# Fitting a nanobody to a toxin's helices and strand

A site built from helices and a neighbouring strand asks for several kinds of chemistry at once. The strand offers backbone hydrogen bonds that demand precise alignment, while the helices mix nonpolar patches with charged side chains that are costly to bury without a partner. The target here was a toxin from Methylovulum psychrotolerans, and the binder was a nanobody. All structures were computed, and every outcome was judged from those models rather than measured.

Target sequence: MGRYLFSNQAAADLADLYCYGYAHHGEQQADAYAESLRQTCHLLADYPLMNRERHEFMPPVHIHHHQQHLIVYRVEFDHIVIVRFLHNRMDIQRHLEDQYDS

Starting nanobody: QVQLVESGGGLAQAGGSLRLSCAASGRTFISYDMAWFRQPPGKEREFVAAGAWYGGGTYYADSVKGRFTISRDNAKNTVYLQMNSLKPEDTAVYYCAATTSSETTDPSEYIYWGQGTQVTVSS

Predicted structure:
């Protein structure tokens, strides 16, 4: 099975989206959504090139749409790194630039 | 930053049971795979049990399968290790650890560690 890991920001994004879902839709729906995300992370690790590399971002990333969120990831030699979980209505460029604006 | 605090260690008789707890402070720990490792006297730290983030699949070292059960309570930010049918070779310092890497038993891939709790099993 392909491997994945979360960046520190992706781990924080995941915690935030779970807490939001819990507060607005209850534990059962938040758990179900988190499970669907986990299955998708495994899928992306197994098929890292199923989404094209987006060179309009620096460094380039891959982006997968999962229901209400975007999974932003990079492909490494033997695993993927999940960089962010962003809500679909977010400006992807702005949120990635905040991460790199030294 | 995640801090992990183990509790529940102590002295048990062979064949007995103990339940370890690992409380995470700060943020919810739903984003992390959580694991228990142990360090027997004079030996290197070894993997015991792990549960995937959100409470996904669990997996165990062969030496504890059928005797130990890992579980987690996301509402309490707590991971448990139920240890049944204890043996003297289970004597060790037990550590709770957290990682963002998928399904790993390699301690070098774990980011956050507790300070450990001693478990001693007498004959």
């Amino acid at each position: 099975m392909g491997r994945y890991l979360f960046s520190n920001q992706a781990a924080a994004d995941l915690a935030d989206l779970y807490c939001y879902g819990y507060a607005h839709h209850g534990e059962q729906q938040a758990d179900a959504y988190a499970e669907s995300l986990r299955q998708t992370c495994h899928l992306l690790a197994d098929y890292p090139l199923m989404n094209r590399e987006r060179h309009e971002f620096m460094p380039p990333v891959h982006i997968h749409h999962h229901q209400q969120h975007l999974i932003v990831y990079r492909v490494e030699f033997d695993h993927i790194v999940i960089v962010r979980f962003l809500h679909n209505r977010m400006d992807i460029q702005r949120h990635l630039e905040d991460q790199y604006d030294s | 930053q995640v801090q992990l605090v183990e509790s529940g260690g102590g002295l048990a008789q062979a064949g007995g049971s103990l339940r370890l707890s690992c409380a995470a402070s700060g943020r919810t720990f739903i984003s992390y795979d959580m694991a228990w490792f142990r360090q027997p006297p004079g030996k290197e730290r070894e993997f015991v049990a792990a549960g995937a983030w959100y409470g996904g699949g669990t997996y165990y070292a062969d030496s504890v399968k059928g005797r130990f059960t890992i579980s987690r309570d996301n509402a309490k930010n707590t991971v448990y290790l139920q240890m049944n049918s204890l043996k003297p070779e289970d004597t060790a310092v037990y550590y709770c650890a957290a990682t963002t890497s998928s399904e790993t038993t390699d301690p070098s891939e774990y980011i956050y560690w507790g300070q450990g709790t001693q478990v001693t099993v007498s004959s």

Numbering runs sequentially along each chain, without an antibody scheme. Residues belong to the nanobody unless marked as the target's.

At the start, R27 in the CDR1 loop formed a salt bridge with target D16, while I30 and S31 lay against the same helix. In CDR2, W53 touched target Y4, F6, L14, L37 and R38. In CDR3, T100 and S102 paired backbone to backbone with target F6 and Y4, and E109 formed a salt bridge with target R3. Each variant was made from the running best and compared with it.

## G56->E, T100->V, S101->N and E103->S

The modelled interface deteriorated sharply, leaving no reliable pose. Valine removed the T100 hydroxyl beside target F6, while the other positions had only grazed the target. Without a dependable structure, the cause could not be located.

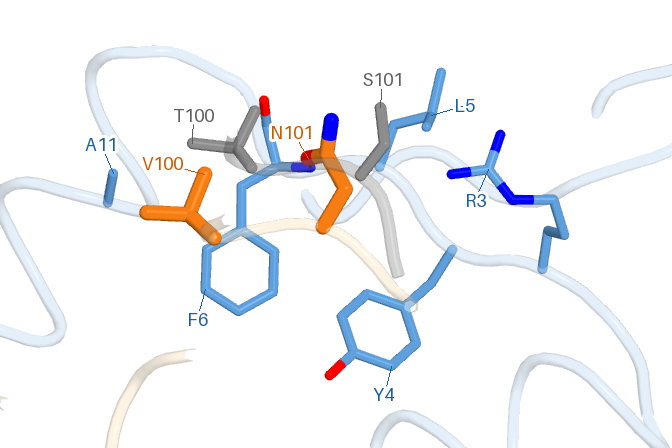
T100->V and S101->N near target R3, Y4, L5 and F6, with old side chains in gray, new ones in orange and target residues in blue. Dashes in these pictures mark polar contacts in a single prediction; a bond that most other predictions lack is treated as absent in the text.

## S31->A, Y54->S, G57->S and E103->S

These changes were predicted to strengthen binding, and the variant became the running best. Y54 had rested on target D31 and A34, whereas the smaller S54 lay against target A34, E35 and R38 and hydrogen-bonded to the charged pair. A31 gave up serine's hydrogen bonds to the backbone of target A11 and A15 but packed against target F6 and A11.

S57 and S103 made only glancing contact. A hydroxyl among charges and a methyl beside a nonpolar patch were plausible matches, though neither was tested alone.

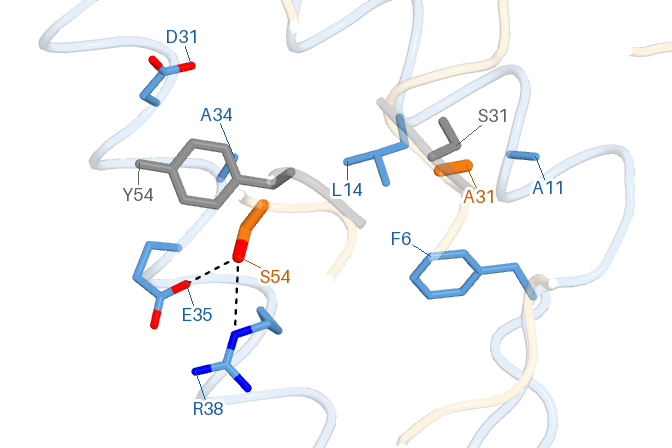
Y54->S and S31->A with target F6, A11, L14, A34, E35 and R38.

## T28->Y, W53->I, T104->Y and E109->Q

Predicted binding weakened greatly. The broad tryptophan ring had bridged the strand and helices, but I53 reached only target R38. Q109 reduced the salt bridge with target R3 to a hydrogen bond. New contacts, from Y28 to target A12 and A15 and from Y104 to target H42, apparently did not compensate.

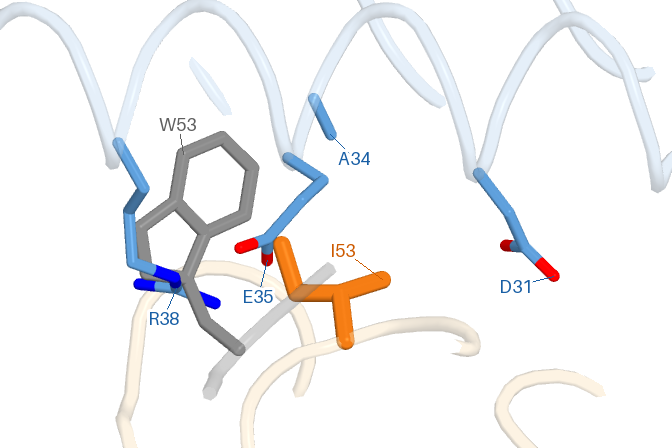
W53->I near target D31, A34, E35 and R38, with the old binder laid onto the new pose.

## T28->I, W53->R, S54->P and T100->V

The modelled interface deteriorated badly, and the nanobody could not be placed with confidence. Arginine put a charge where W53 had met largely nonpolar surface, and proline removed the S54 hydroxyl that engaged target E35 and R38. Either might have unsettled CDR2.

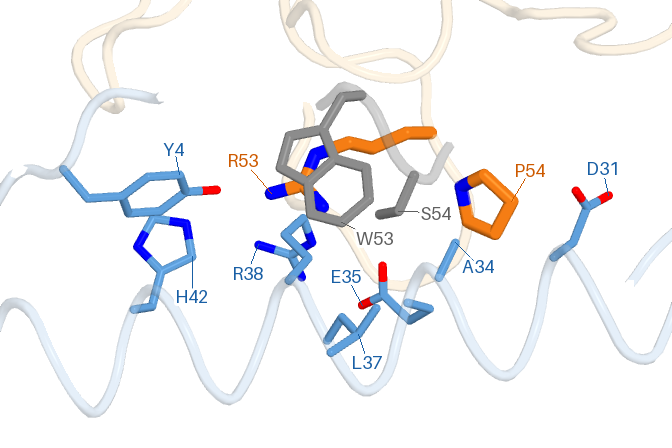
W53->R and S54->P laid onto the earlier pose, near target Y4, E35, L37 and R38.

## I30->D, S54->G, S57->D and S101->G

This variant was predicted to bind far more weakly and had no trustworthy pose. I30 had covered target L14, A15 and Y18, a surface probably ill suited to a carboxylate. Glycine also stripped position 54 of its hydrogen-bonding side chain.

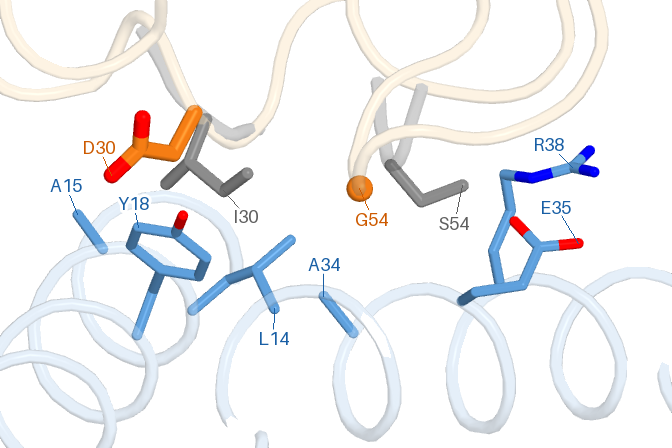
S54->G and I30->D with target L14, A15, Y18, E35 and R38.

## R27->L, W53->K, S54->N and T100->L

A large deterioration followed, with no settled model of the complex. Leucine could not replace the charge that R27 offered target D16, and lysine lacked the flat face of W53. These were plausible liabilities, though inseparable from the other changes.

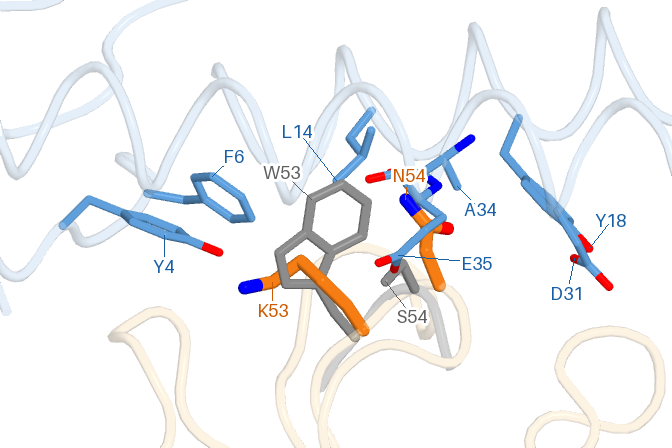
W53->K and S54->N laid onto the earlier pose, near target F6, L14, A34 and E35.

## I30->L, S57->A, T100->E and S101->V

The changes were predicted to weaken binding substantially. E100 lost the backbone pairing with target F6, and S102 lost its pairing with target Y4, although V101 gained contact with target R3. L30 kept target L14 and Y18 but no longer met A15. The loosened strand pairing seemed the likeliest cost.

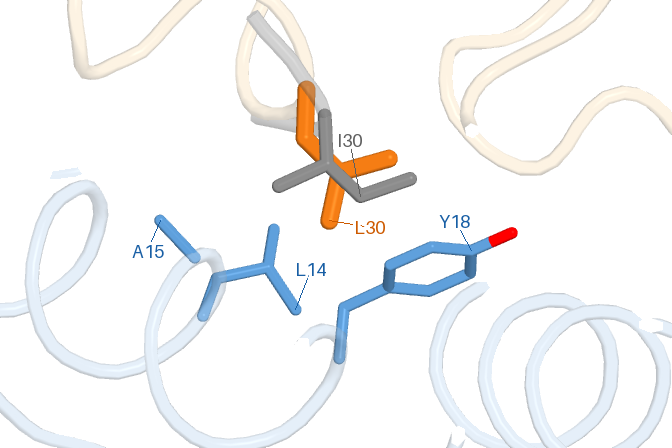
I30->L beside target L14, A15 and Y18.

## R27->E, S54->Y, G56->L and E109->D

The modelled interface became much worse. Reversing the charge at position 27 abolished the salt bridge with target D16. Y54 traded serine's hydrogen bonds for packing against target L14, Y18 and A34, and L56 met target D31. The shorter D109 still paired with target R3, suggesting that the trouble lay elsewhere.

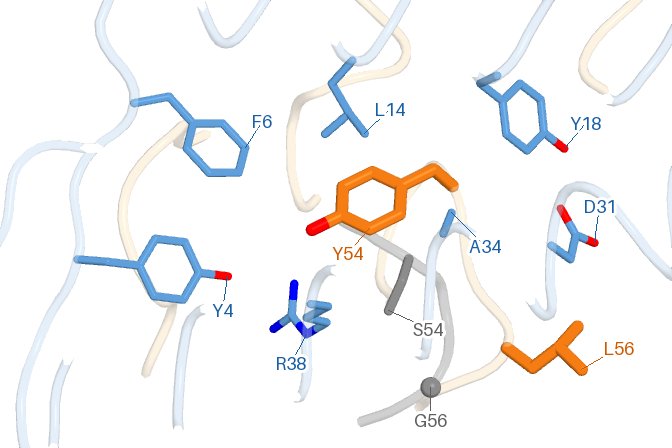
S54->Y and G56->L with target L14, Y18, D31, A34 and R38.

## A31->G, S57->R, T100->Y and E109->P

Predicted binding fell steeply, and no credible pose emerged. Glycine removed the methyl that met target F6 and A11, and proline removed the charge facing target R3. A bulky tyrosine may also have crowded the strand pairing at position 100.

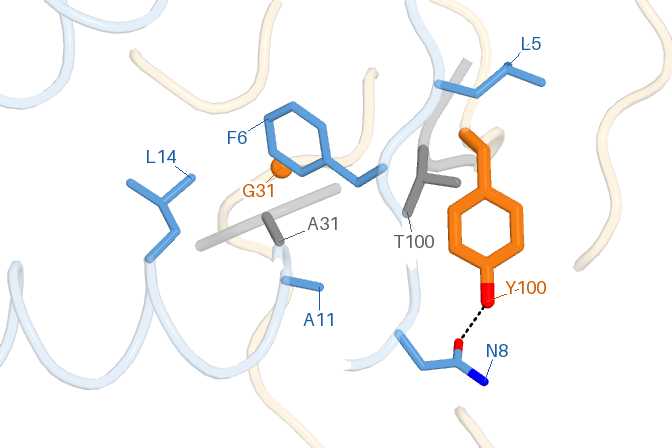
T100->Y and A31->G near target L5, F6, A11 and L14.

## T28->N, I30->F, G56->R and S102->D

The interface deteriorated severely in the model, whose pose was unreliable. S102 had fitted closely against target Y4 and bonded to its backbone, where aspartate's charge might have been hard to accommodate. The larger F30 could also have disturbed packing on the helix.

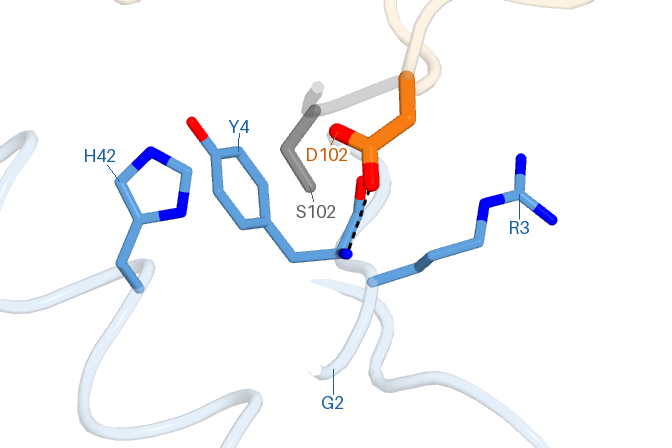
S102->D near target G2, R3, Y4 and H42.

## A31->I, S54->R, S102->T and E109->L

Much weaker binding was predicted, again without a dependable pose. The changes enlarged small residues at close contacts in every CDR, and R54 introduced positive charge where serine had bonded to target R38. Leucine also ruled out the salt bridge to target R3.

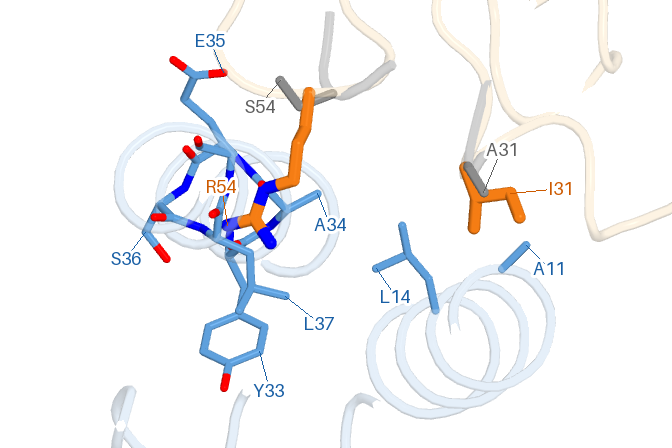
S54->R and A31->I laid onto the earlier pose, near target A11, L14, E35 and R38.

## G56->R, T100->I, S102->R and T104->N

The modelled interface deteriorated greatly and its arrangement was left uncertain. Both residues that paired with target F6 and Y4 became larger. Backbone bonds need close approach, so extra bulk may have interfered.

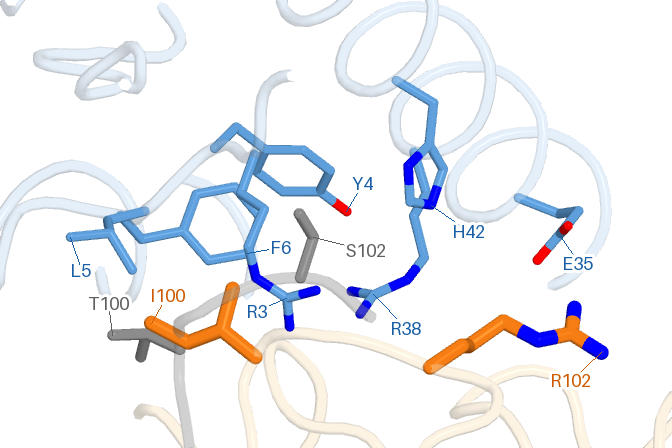
T100->I and S102->R near target R3, Y4, L5 and F6.

## R27->A, T28->S, S54->I and S103->T

This combination was predicted to weaken binding by a wide margin, and the pose shifted. A27 lost the salt bridge to target D16, and S28 left target A11. I54 packed against target D31, A34 and E35 without serine's hydrogen bonds, while W53 lost target Y4 and F6. A new salt bridge from D33 to target R38 was evidently not enough.

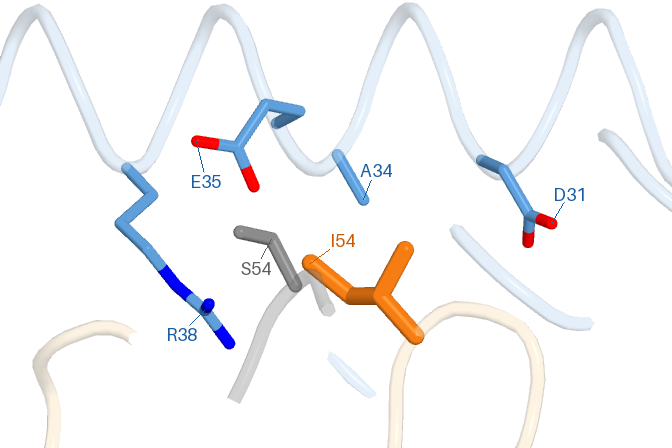
S54->I with target D31, A34, E35 and R38.

## I30->L, S54->F, T100->G and T104->E

The modelled interface suffered a large decline. G100 lost the pairing with target F6, perhaps because glycine held the loop less firmly. F54 packed against target Y18 and A34 but offered no hydroxyl, and L30 retained only target A15. Framework residues N74 and A75 also lost their packing on target Y18 and Y22.

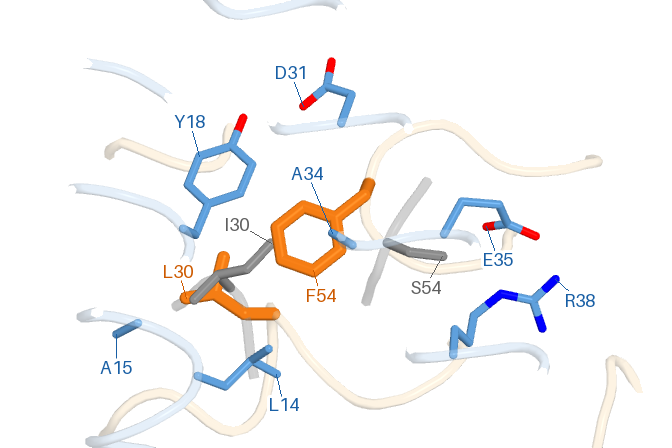
S54->F and I30->L with target L14, A15, Y18, A34, E35 and R38.

## D33->T, T100->V, T104->V and S108->E

The modelled interface improved greatly, making this variant the running best. V100, similar in shape to threonine but nonpolar, kept both the backbone pairing and the packing with target F6. T33 only brushed target R38, and V104 and E108 had no lasting contact.

The pose shifted, however. A31 left target F6, met target L14 and bonded through its backbone to target R38, while S54 reached target Y18. The backbones of G55 and G56 bonded to target D31 and E35. This repositioning may have mattered more than any new side-chain contact, and no single change could be credited. T100->V had also appeared in two much poorer variants, so those had said little about valine itself.

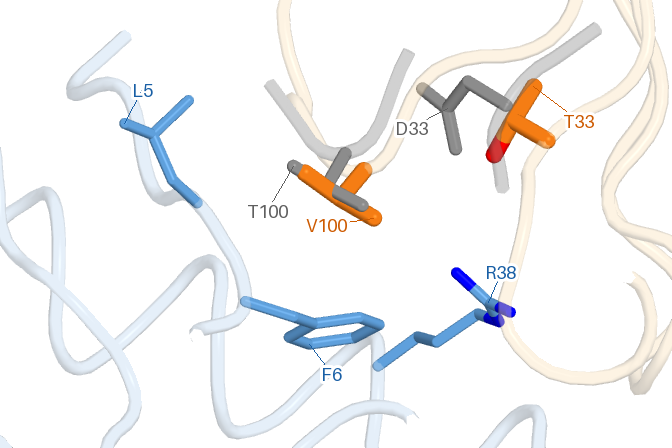
T100->V and D33->T with target L5, F6 and R38.

## T28->A, T33->K, A52->N and G55->L

Binding was predicted to weaken drastically, with no reliable placement. A52 had packed against target R38, and G55 had bonded through its backbone to target D31, so larger residues may have distorted this close fit. K33 also risked repelling target R38.

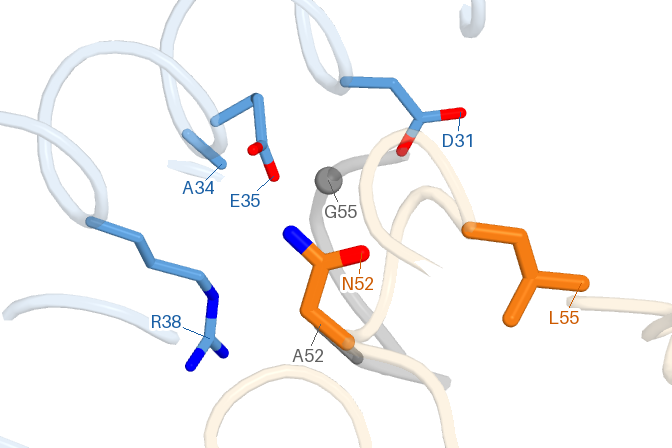
G55->L and A52->N laid onto the earlier pose, near target D31, A34, E35 and R38.

## R27->G, A31->Y, Y32->R and T33->I

These CDR1 changes made the modelled interface far worse and the pose doubtful. Glycine removed the partner of target D16, tyrosine may have overfilled alanine's space against target A11 and L14, and R32 added a like charge near target R38.

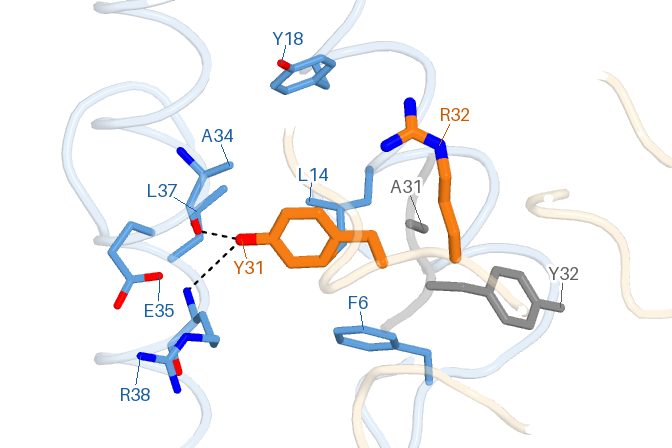
A31->Y and Y32->R near target F6, L14, Y18 and R38.

## R27->N, T33->W, V100->W and E109->Q

A major weakening was predicted, and no convincing complex formed in the model. Neutral amides replaced the charges facing target D16 and R3. Tryptophan was also plausibly too large for valine's place against target F6.

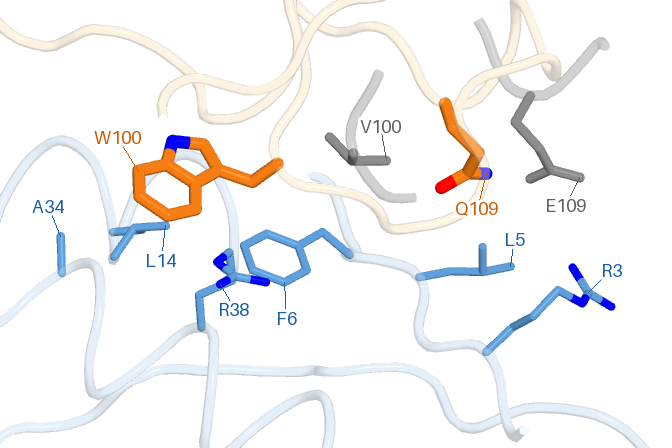
V100->W and E109->Q near target R3, L5 and F6.

## A31->S, S54->Y, V100->T and S101->D

The modelled interface deteriorated markedly as three positions returned to their starting residues. S31 bonded again to the backbone of target A11 and A15, W53 regained target Y4, F6 and L14, and D101 formed a salt bridge with target R3.

However, Y54 lost serine's bonds to target R38, T100 lacked the backbone-to-backbone pairing with target F6, and A52, G55 and G56 lost their holds on the helix. Those losses apparently outweighed the gains.

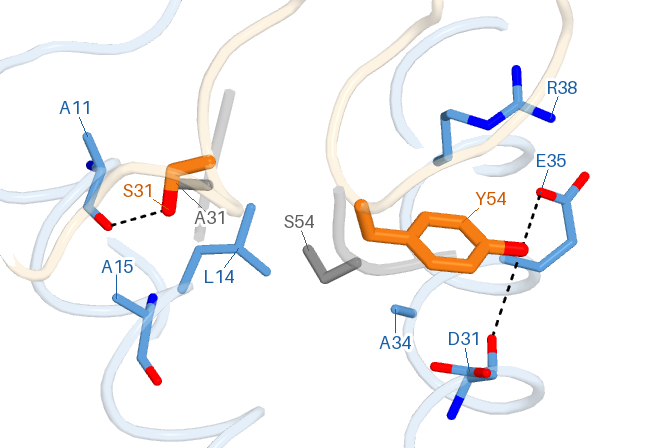
S54->Y and A31->S with target A11, L14, A15, D31, E35 and R38.

## What this target asks of a binder

The best design overall carried S31->A, Y54->S, G57->S and E103->S, followed by D33->T, T100->V, T104->V and S108->E. Its modelled interface was confident and far better than the starting one.

Final nanobody: QVQLVESGGGLAQAGGSLRLSCAASGRTFIAYTMAWFRQPPGKEREFVAAGAWSGGSTYYADSVKGRFTISRDNAKNTVYLQMNSLKPEDTAVYYCAATVSSSVTDPEEYIYWGQGTQVTVSS

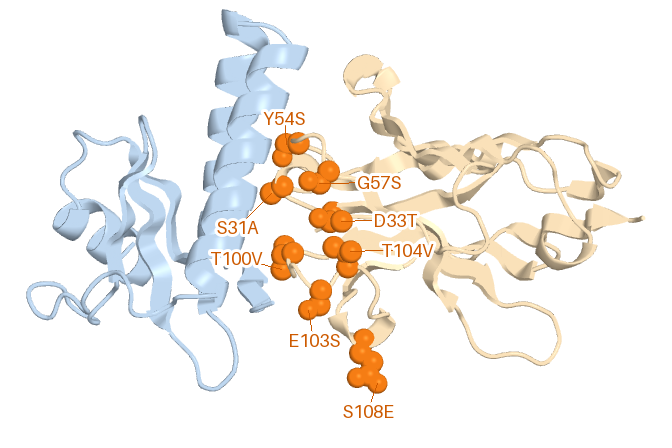
The final complex, with the target in pale blue, the binder in pale orange and side chains that differ from the start as orange spheres.

The predictions favored compact residues along the strand, with V100 and S102 pairing with target F6 and Y4. They also favored keeping a positive charge at position 27 for target D16 and a negative one at 109 for target R3. On the helix bearing target A11, L14, A15 and Y18, the preferred fit came from nonpolar I30 and small A31.

Against target D31, E35 and R38, the models favored a CDR2 of small residues, with A52 packing closely and S54, G55, G56 and S57 supplying backbone or hydroxyl hydrogen bonds. The framework contributed too: R72 formed salt bridges with target E27 and D31, and N74 engaged target Y18, Y22 and E27. W53 was not among the final contacts, although every variant that replaced it fared much worse.

Because changes always came in groups, these preferences remained inferences. The predictions argued against bulk at positions 31, 54 to 56, 100 and 102, against losing the salt bridges to target D16 and R3, and against gaining contacts at the expense of backbone pairing with the strand.